Interviewer: The target is an N-acetyltransferase from Bacillota: MRELYGNERFEERIAKLVKNVSISLIARNDDGLIVGVLFGLTDFCYWLYITDLGVDRDYERQGIATKLMKTAHELAGGEKNIAVYLIANENAEAFYEKLGMVKSNDVMQYNHIEWTGWTVK

The starting binder is a nanobody: EVQLVESGGGLVQPGGSLTLSCAASGSISSLLATAWYRQAPGKKRELVAGILSSGKTIYMDSVKGRFTISRDNAKNSVYLQMNSLRAEDTAVYYCAALQLGGSSFDRYWGQGTLVTVSS

Where do they meet?

Designer: Every structure and binding change here is a computed prediction, not a measurement. Numbering runs sequentially along each chain, without an antibody scheme. The site combines a target strand, S22 to R28, with a helix face spanning I64 to L75. The binder's CDR2 lies along the strand, where its S53 and S54 hydrogen-bond to the target backbone. Binder residues L32 and A33 in CDR1, and L98 and L100 in CDR3, rest against the helix, while binder R107 forms a salt bridge with target E74.

Interviewer: What do S104T and R107Y do together in CDR3?

Designer: Predicted binding is weaker than for the starting design. Binder S104 has no lasting contact, but tyrosine removes the charge that R107 offers target E74. That is a plausible cost, though the variant cannot be placed reliably and the two effects are not separated.

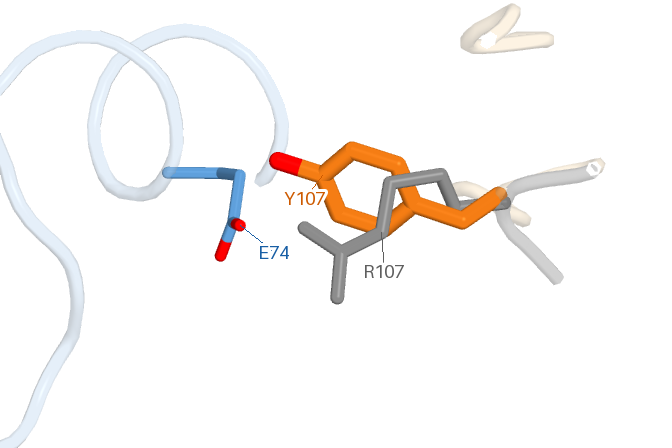
R107Y overlaid on the earlier pose near target E74, with the old side chain gray, the new one orange and the target blue. In every panel, a dashed line is a polar contact in that particular model; the discussion ignores those that don't recur across predictions.

Interviewer: What about Q99K, in the same loop?

Designer: It comes out behind in the prediction. Binder Q99 only grazes target K67, so a lysine here may bring like charges together. With no dependable pose for the variant, that remains an inference.

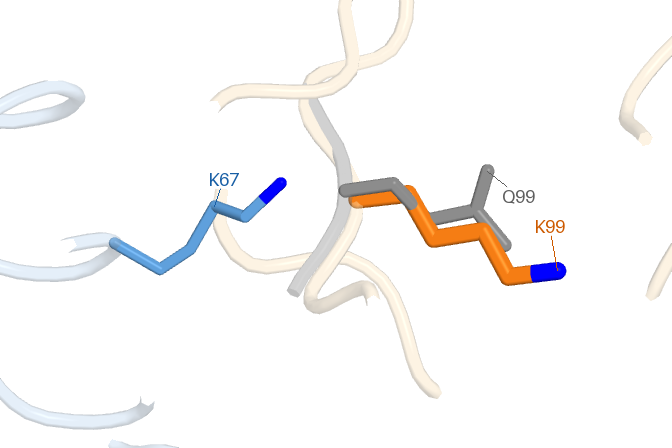
Q99K beside target K67.

Interviewer: And K56L in CDR2, with R107H?

Designer: Predicted binding is about the same, so the starting design stays. Binder K56 hydrogen-bonds to the backbone of target V18 and V21, whereas leucine merely brushes target S24. Binder H107 trades the E74 salt bridge for packing against target L33 and hydrogen bonds to target D56 and the I34 backbone. The nanobody sits differently, so the tie does not show that the original contacts are dispensable.

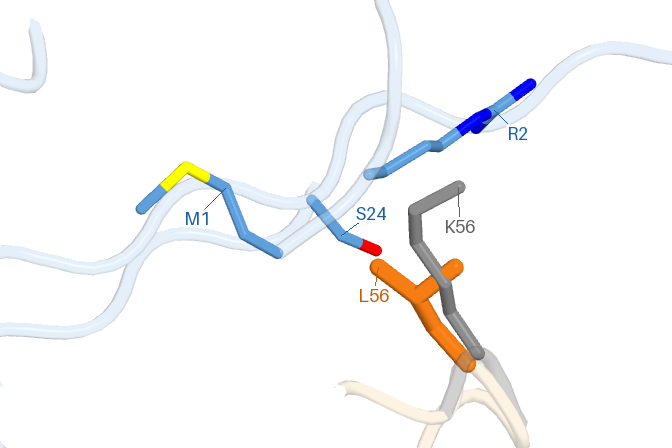
K56L with target M1, R2 and S24, the old binder overlaid on the new pose.

Interviewer: How does L32I in CDR1 fare with G102Q in CDR3?

Designer: The pair is predicted to impair binding. Binder L32 nestles among target A27, K67, L68 and T71, while G102 hardly reaches K67. Isoleucine branches closer to the backbone and may fit that niche poorly, or losing glycine may restrict CDR3. There is no trustworthy pose to decide between these readings.

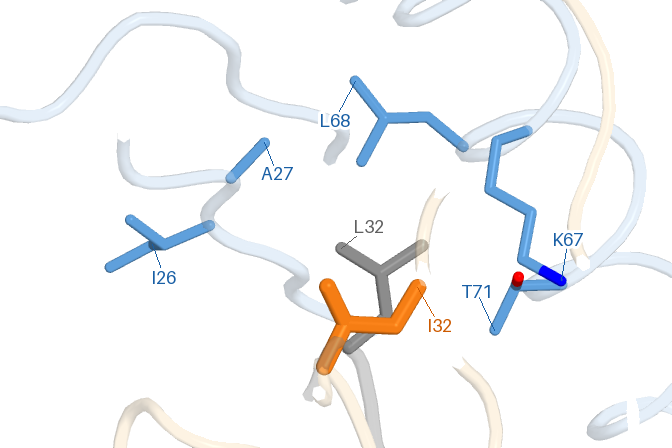
L32I overlaid on the earlier pose among target I26, A27, K67, L68 and T71.

Interviewer: What happens with L52Q in CDR2?

Designer: Predicted binding is stronger, making this the best design so far. Leucine lies against target I23, S24, L25 and L75. Glutamine keeps the packing with I23, L25 and L75 and adds hydrogen bonds to the backbone of target S22 and S24. It seems to suit a strand where polar backbone groups lie beside hydrophobic side chains: its methylenes can pack while its amide bonds. In the binder framework, Y37 gains a hydrogen bond to target E74 and L47 meets target L75, although binder S54 loses contact with target I26.

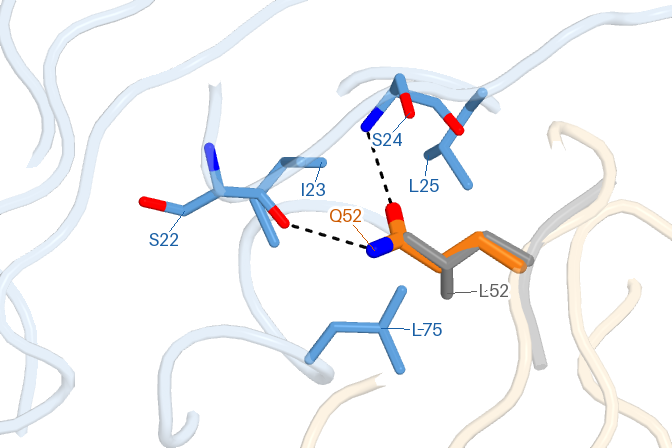
L52Q with target S22, I23, S24, L25 and L75.

Interviewer: With Q52 carried forward, what does R107K do?

Designer: The prediction is essentially level, and the substitution is not kept. Lysine preserves the salt bridge with target E74 and also packs against it, while the backbone of binder L100 gains a hydrogen bond to target K67. Either positive side chain appears to serve.

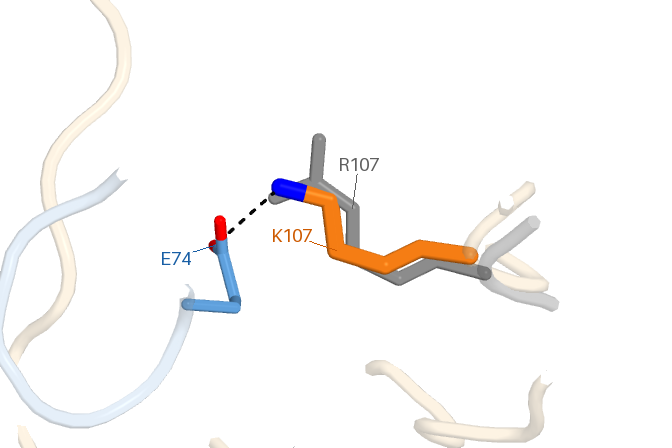
R107K beside target E74.

Interviewer: And F105S in CDR3?

Designer: Predicted binding hardly changes, so F105 stays. Its ring leans on target K70, whereas serine finds no lasting partner. That ring contact apparently contributes little in this design.

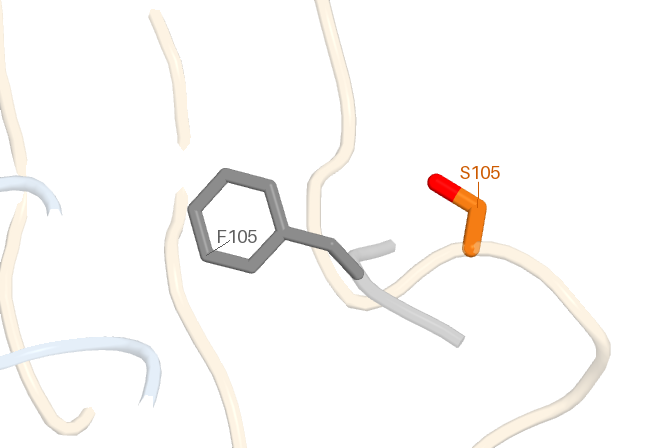
F105S, with the old binder overlaid on the new pose and no target residue near enough to draw.

Interviewer: What about S53T in CDR2 with G102V in CDR3?

Designer: This design falls far behind in the prediction. Threonine keeps the serine's hydrogen bond to the target I26 backbone but loses the packing against that residue, and binder L98 parts from target L75. Position 102 has no persistent contact before or after. An extra methyl might crowd the strand, or valine might distort CDR3, but neither can be blamed alone.

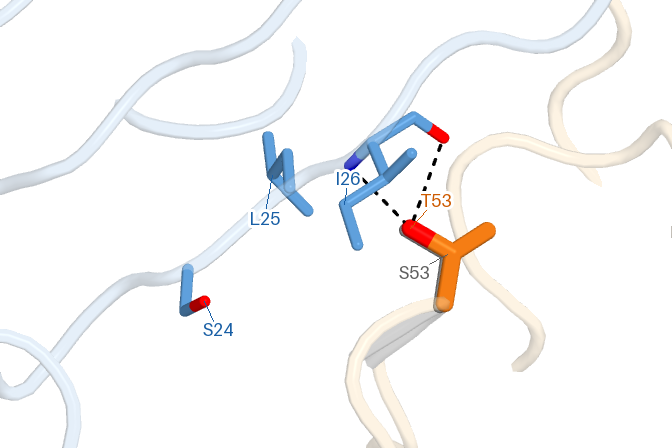
S53T with target S24, L25 and I26.

Interviewer: How does A33L in CDR1 do?

Designer: Predicted binding is much weaker, and no reliable pose emerges. The binder's small alanine already touches target L75, so there is probably no room for leucine. A hydrophobic neighbor does not necessarily call for a larger hydrophobic side chain.

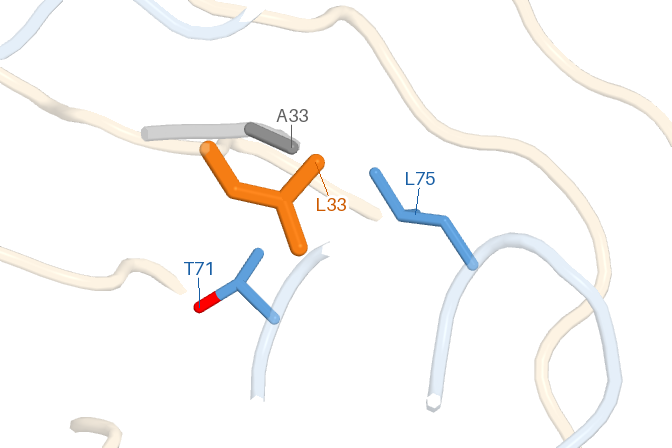
A33L with target T71 and L75.

Interviewer: What does S103E do in CDR3?

Designer: It ties with the best design so far in the prediction and is not carried forward. Neither serine nor glutamate holds a target contact. The helix carries lysines, but the added negative charge forms no lasting salt bridge with them.

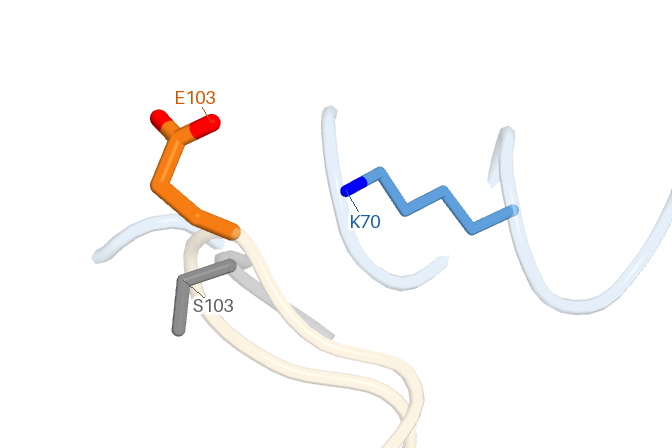
S103E near target K70.

Interviewer: And S53R with S54D, both in CDR2?

Designer: They are predicted to impair binding severely. Binder S53 hydrogen-bonds to the target I26 backbone, and S54 to both the backbone and side chain of target S24. Small hydroxyl groups can approach a strand closely, whereas bulky arginine or charged aspartate may be hard to bury there. The variant has no credible pose to confirm this.

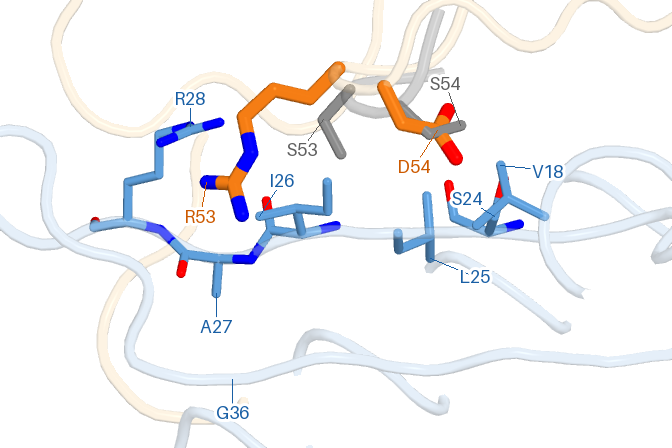
S53R and S54D overlaid on the earlier pose, with target V18, S24 to R28 and G36.

Interviewer: What comes of T34V in CDR1 with Q52L?

Designer: The design comes out behind in the prediction. Leucine at binder position 52 still packs against target I23, L25 and L75, but the hydrogen bonds to the S22 and S24 backbone disappear and the pose shifts. Binder position 34 has no stable contact either way. Losing the amide is the likely cause, consistent with L52Q alone, though valine could contribute indirectly.

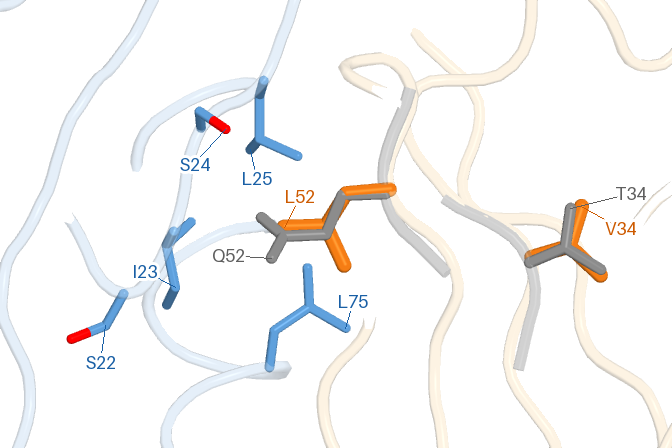
Q52L and T34V with target S22 to L25 and L75.

Interviewer: And Q52L paired with S53D?

Designer: Predicted binding is far weaker. Leucine cannot make glutamine's side-chain bonds to the strand, and aspartate puts a charge where serine meets the target I26 backbone. The drop exceeds that of the previous design, suggesting an added cost from aspartate, but the variant's placement is too uncertain to show how.

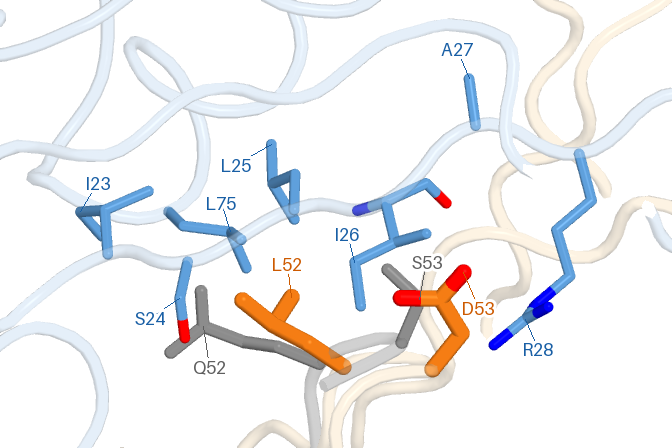
Q52L and S53D overlaid on the earlier pose, with target I23 to R28 and L75.

Interviewer: How about Q52I with L100E in CDR3?

Designer: The prediction puts it far behind the best design so far. Isoleucine also lacks an amide for the target S22 and S24 backbone. Binder L100 only skims target K67 in the Q52 design, and any attraction between glutamate and that lysine is evidently not enough. Without a reliable pose, the loss cannot be traced to either substitution.

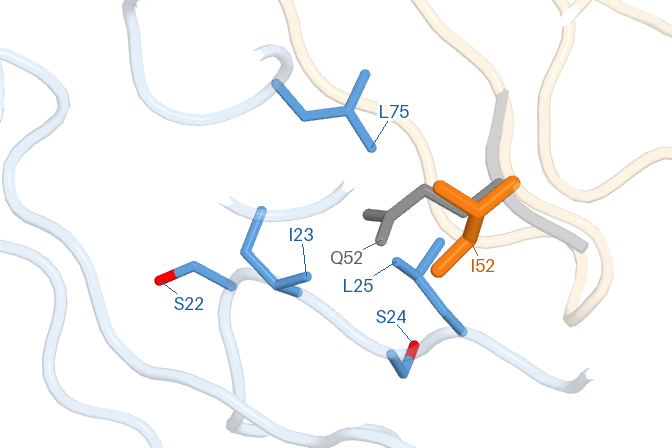
Q52I overlaid on the earlier pose, with target S22 to L25 and L75.

Interviewer: What do L98F and R107K do together in CDR3?

Designer: They are predicted to improve binding, and both join Q52 in the best design so far. Phenylalanine keeps leucine's contacts with target T71 and L75 and extends to E74, while lysine packs against E74 and maintains the salt bridge. Binder L100 gains packing with target A27 and a hydrogen bond from its backbone to target K67. Since R107K alone is neutral, the gain probably comes from the broader ring covering more of the helix, perhaps in concert with the lysine.

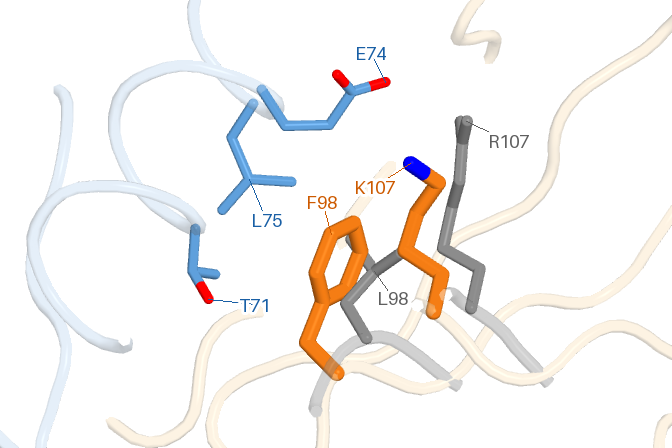
L98F and R107K with target T71, E74 and L75.

Interviewer: On that design, what about L100Q and F105L?

Designer: The pair comes out ahead in the prediction, and both are kept. Binder Q100 still touches target A27, gives up leucine's contacts with I64 and K67, and hydrogen-bonds to the target R28 backbone. At binder position 105, packing against target K70 and T71 gives way to a backbone hydrogen bond to K67. Binder D106 gains a salt bridge with target K70, while the G101 and G102 backbones release K67. CDR3 appears to rearrange, so neither substitution earns sole credit.

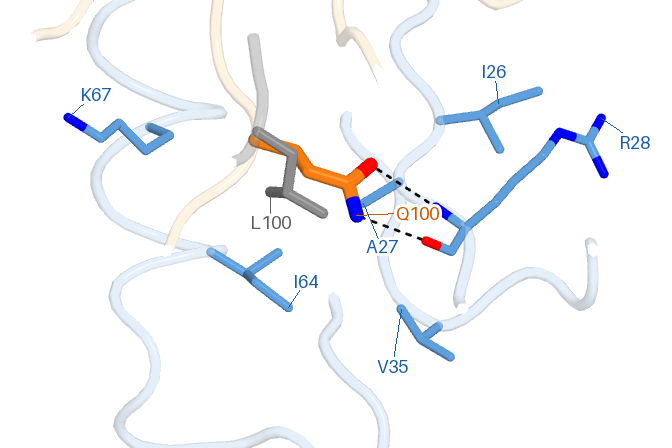
L100Q with target I26, A27, R28, V35, I64 and K67.

Interviewer: And D106N, in the same loop?

Designer: Predicted binding is about unchanged, so D106 stays. Its salt bridges with target K67 and K70 are replaced by packing against K67 and a hydrogen bond to T71, and binder Y37 loses its bond to target E74. The new contacts may offset the lost ones, so the charge does not seem essential.

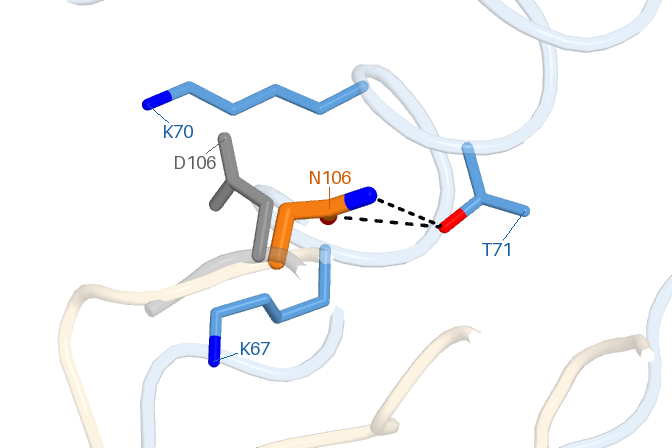
D106N with target K67, K70 and T71.

Interviewer: Which design is best overall?

Designer: The one carrying L52Q, L98F, L100Q, F105L and R107K: EVQLVESGGGLVQPGGSLTLSCAASGSISSLLATAWYRQAPGKKRELVAGIQSSGKTIYMDSVKGRFTISRDNAKNSVYLQMNSLRAEDTAVYYCAAFQQGGSSLDKYWGQGTLVTVSS

Its predicted binding is far stronger than the starting design's, and its interface is modelled with confidence.

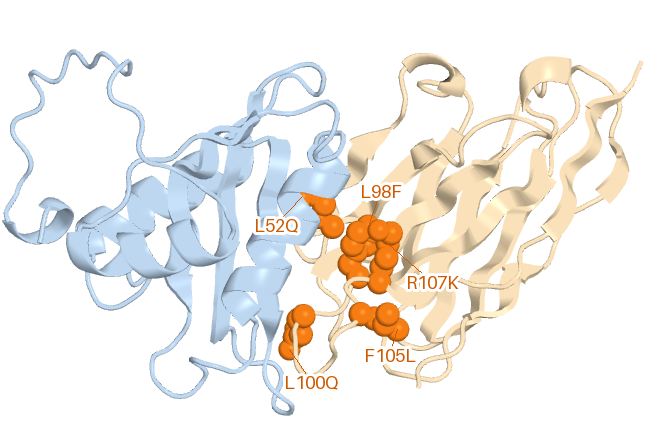
The whole final complex, with the target pale blue, the binder pale orange and side chains that differ from the start as orange spheres.

Interviewer: What does this target want from a binder?

Designer: Along the target strand, the predictions favor side chains that hydrogen-bond to the backbone while fitting closely. Glutamine at binder position 52 is the clearest case, supported by small serines at 53 and 54. Q100 follows the same pattern, though its benefit is seen only together with L105.

Against the helix, they favor hydrophobic side chains sized to the space: binder L32, a small A33 and a broad F98, with L47 and I58 also covering target L75. Lysine or arginine at binder position 107 complements target E74, while positions 103, 105 and 106 tolerate the single substitutions tried.

The predictions argue against leucine or isoleucine at binder position 52, leucine at 33 and lysine at 99. With less certainty, because these come in pairs, they also discourage bulk or charge at 53 and 54, isoleucine at 32, tyrosine at 107 and replacing G102.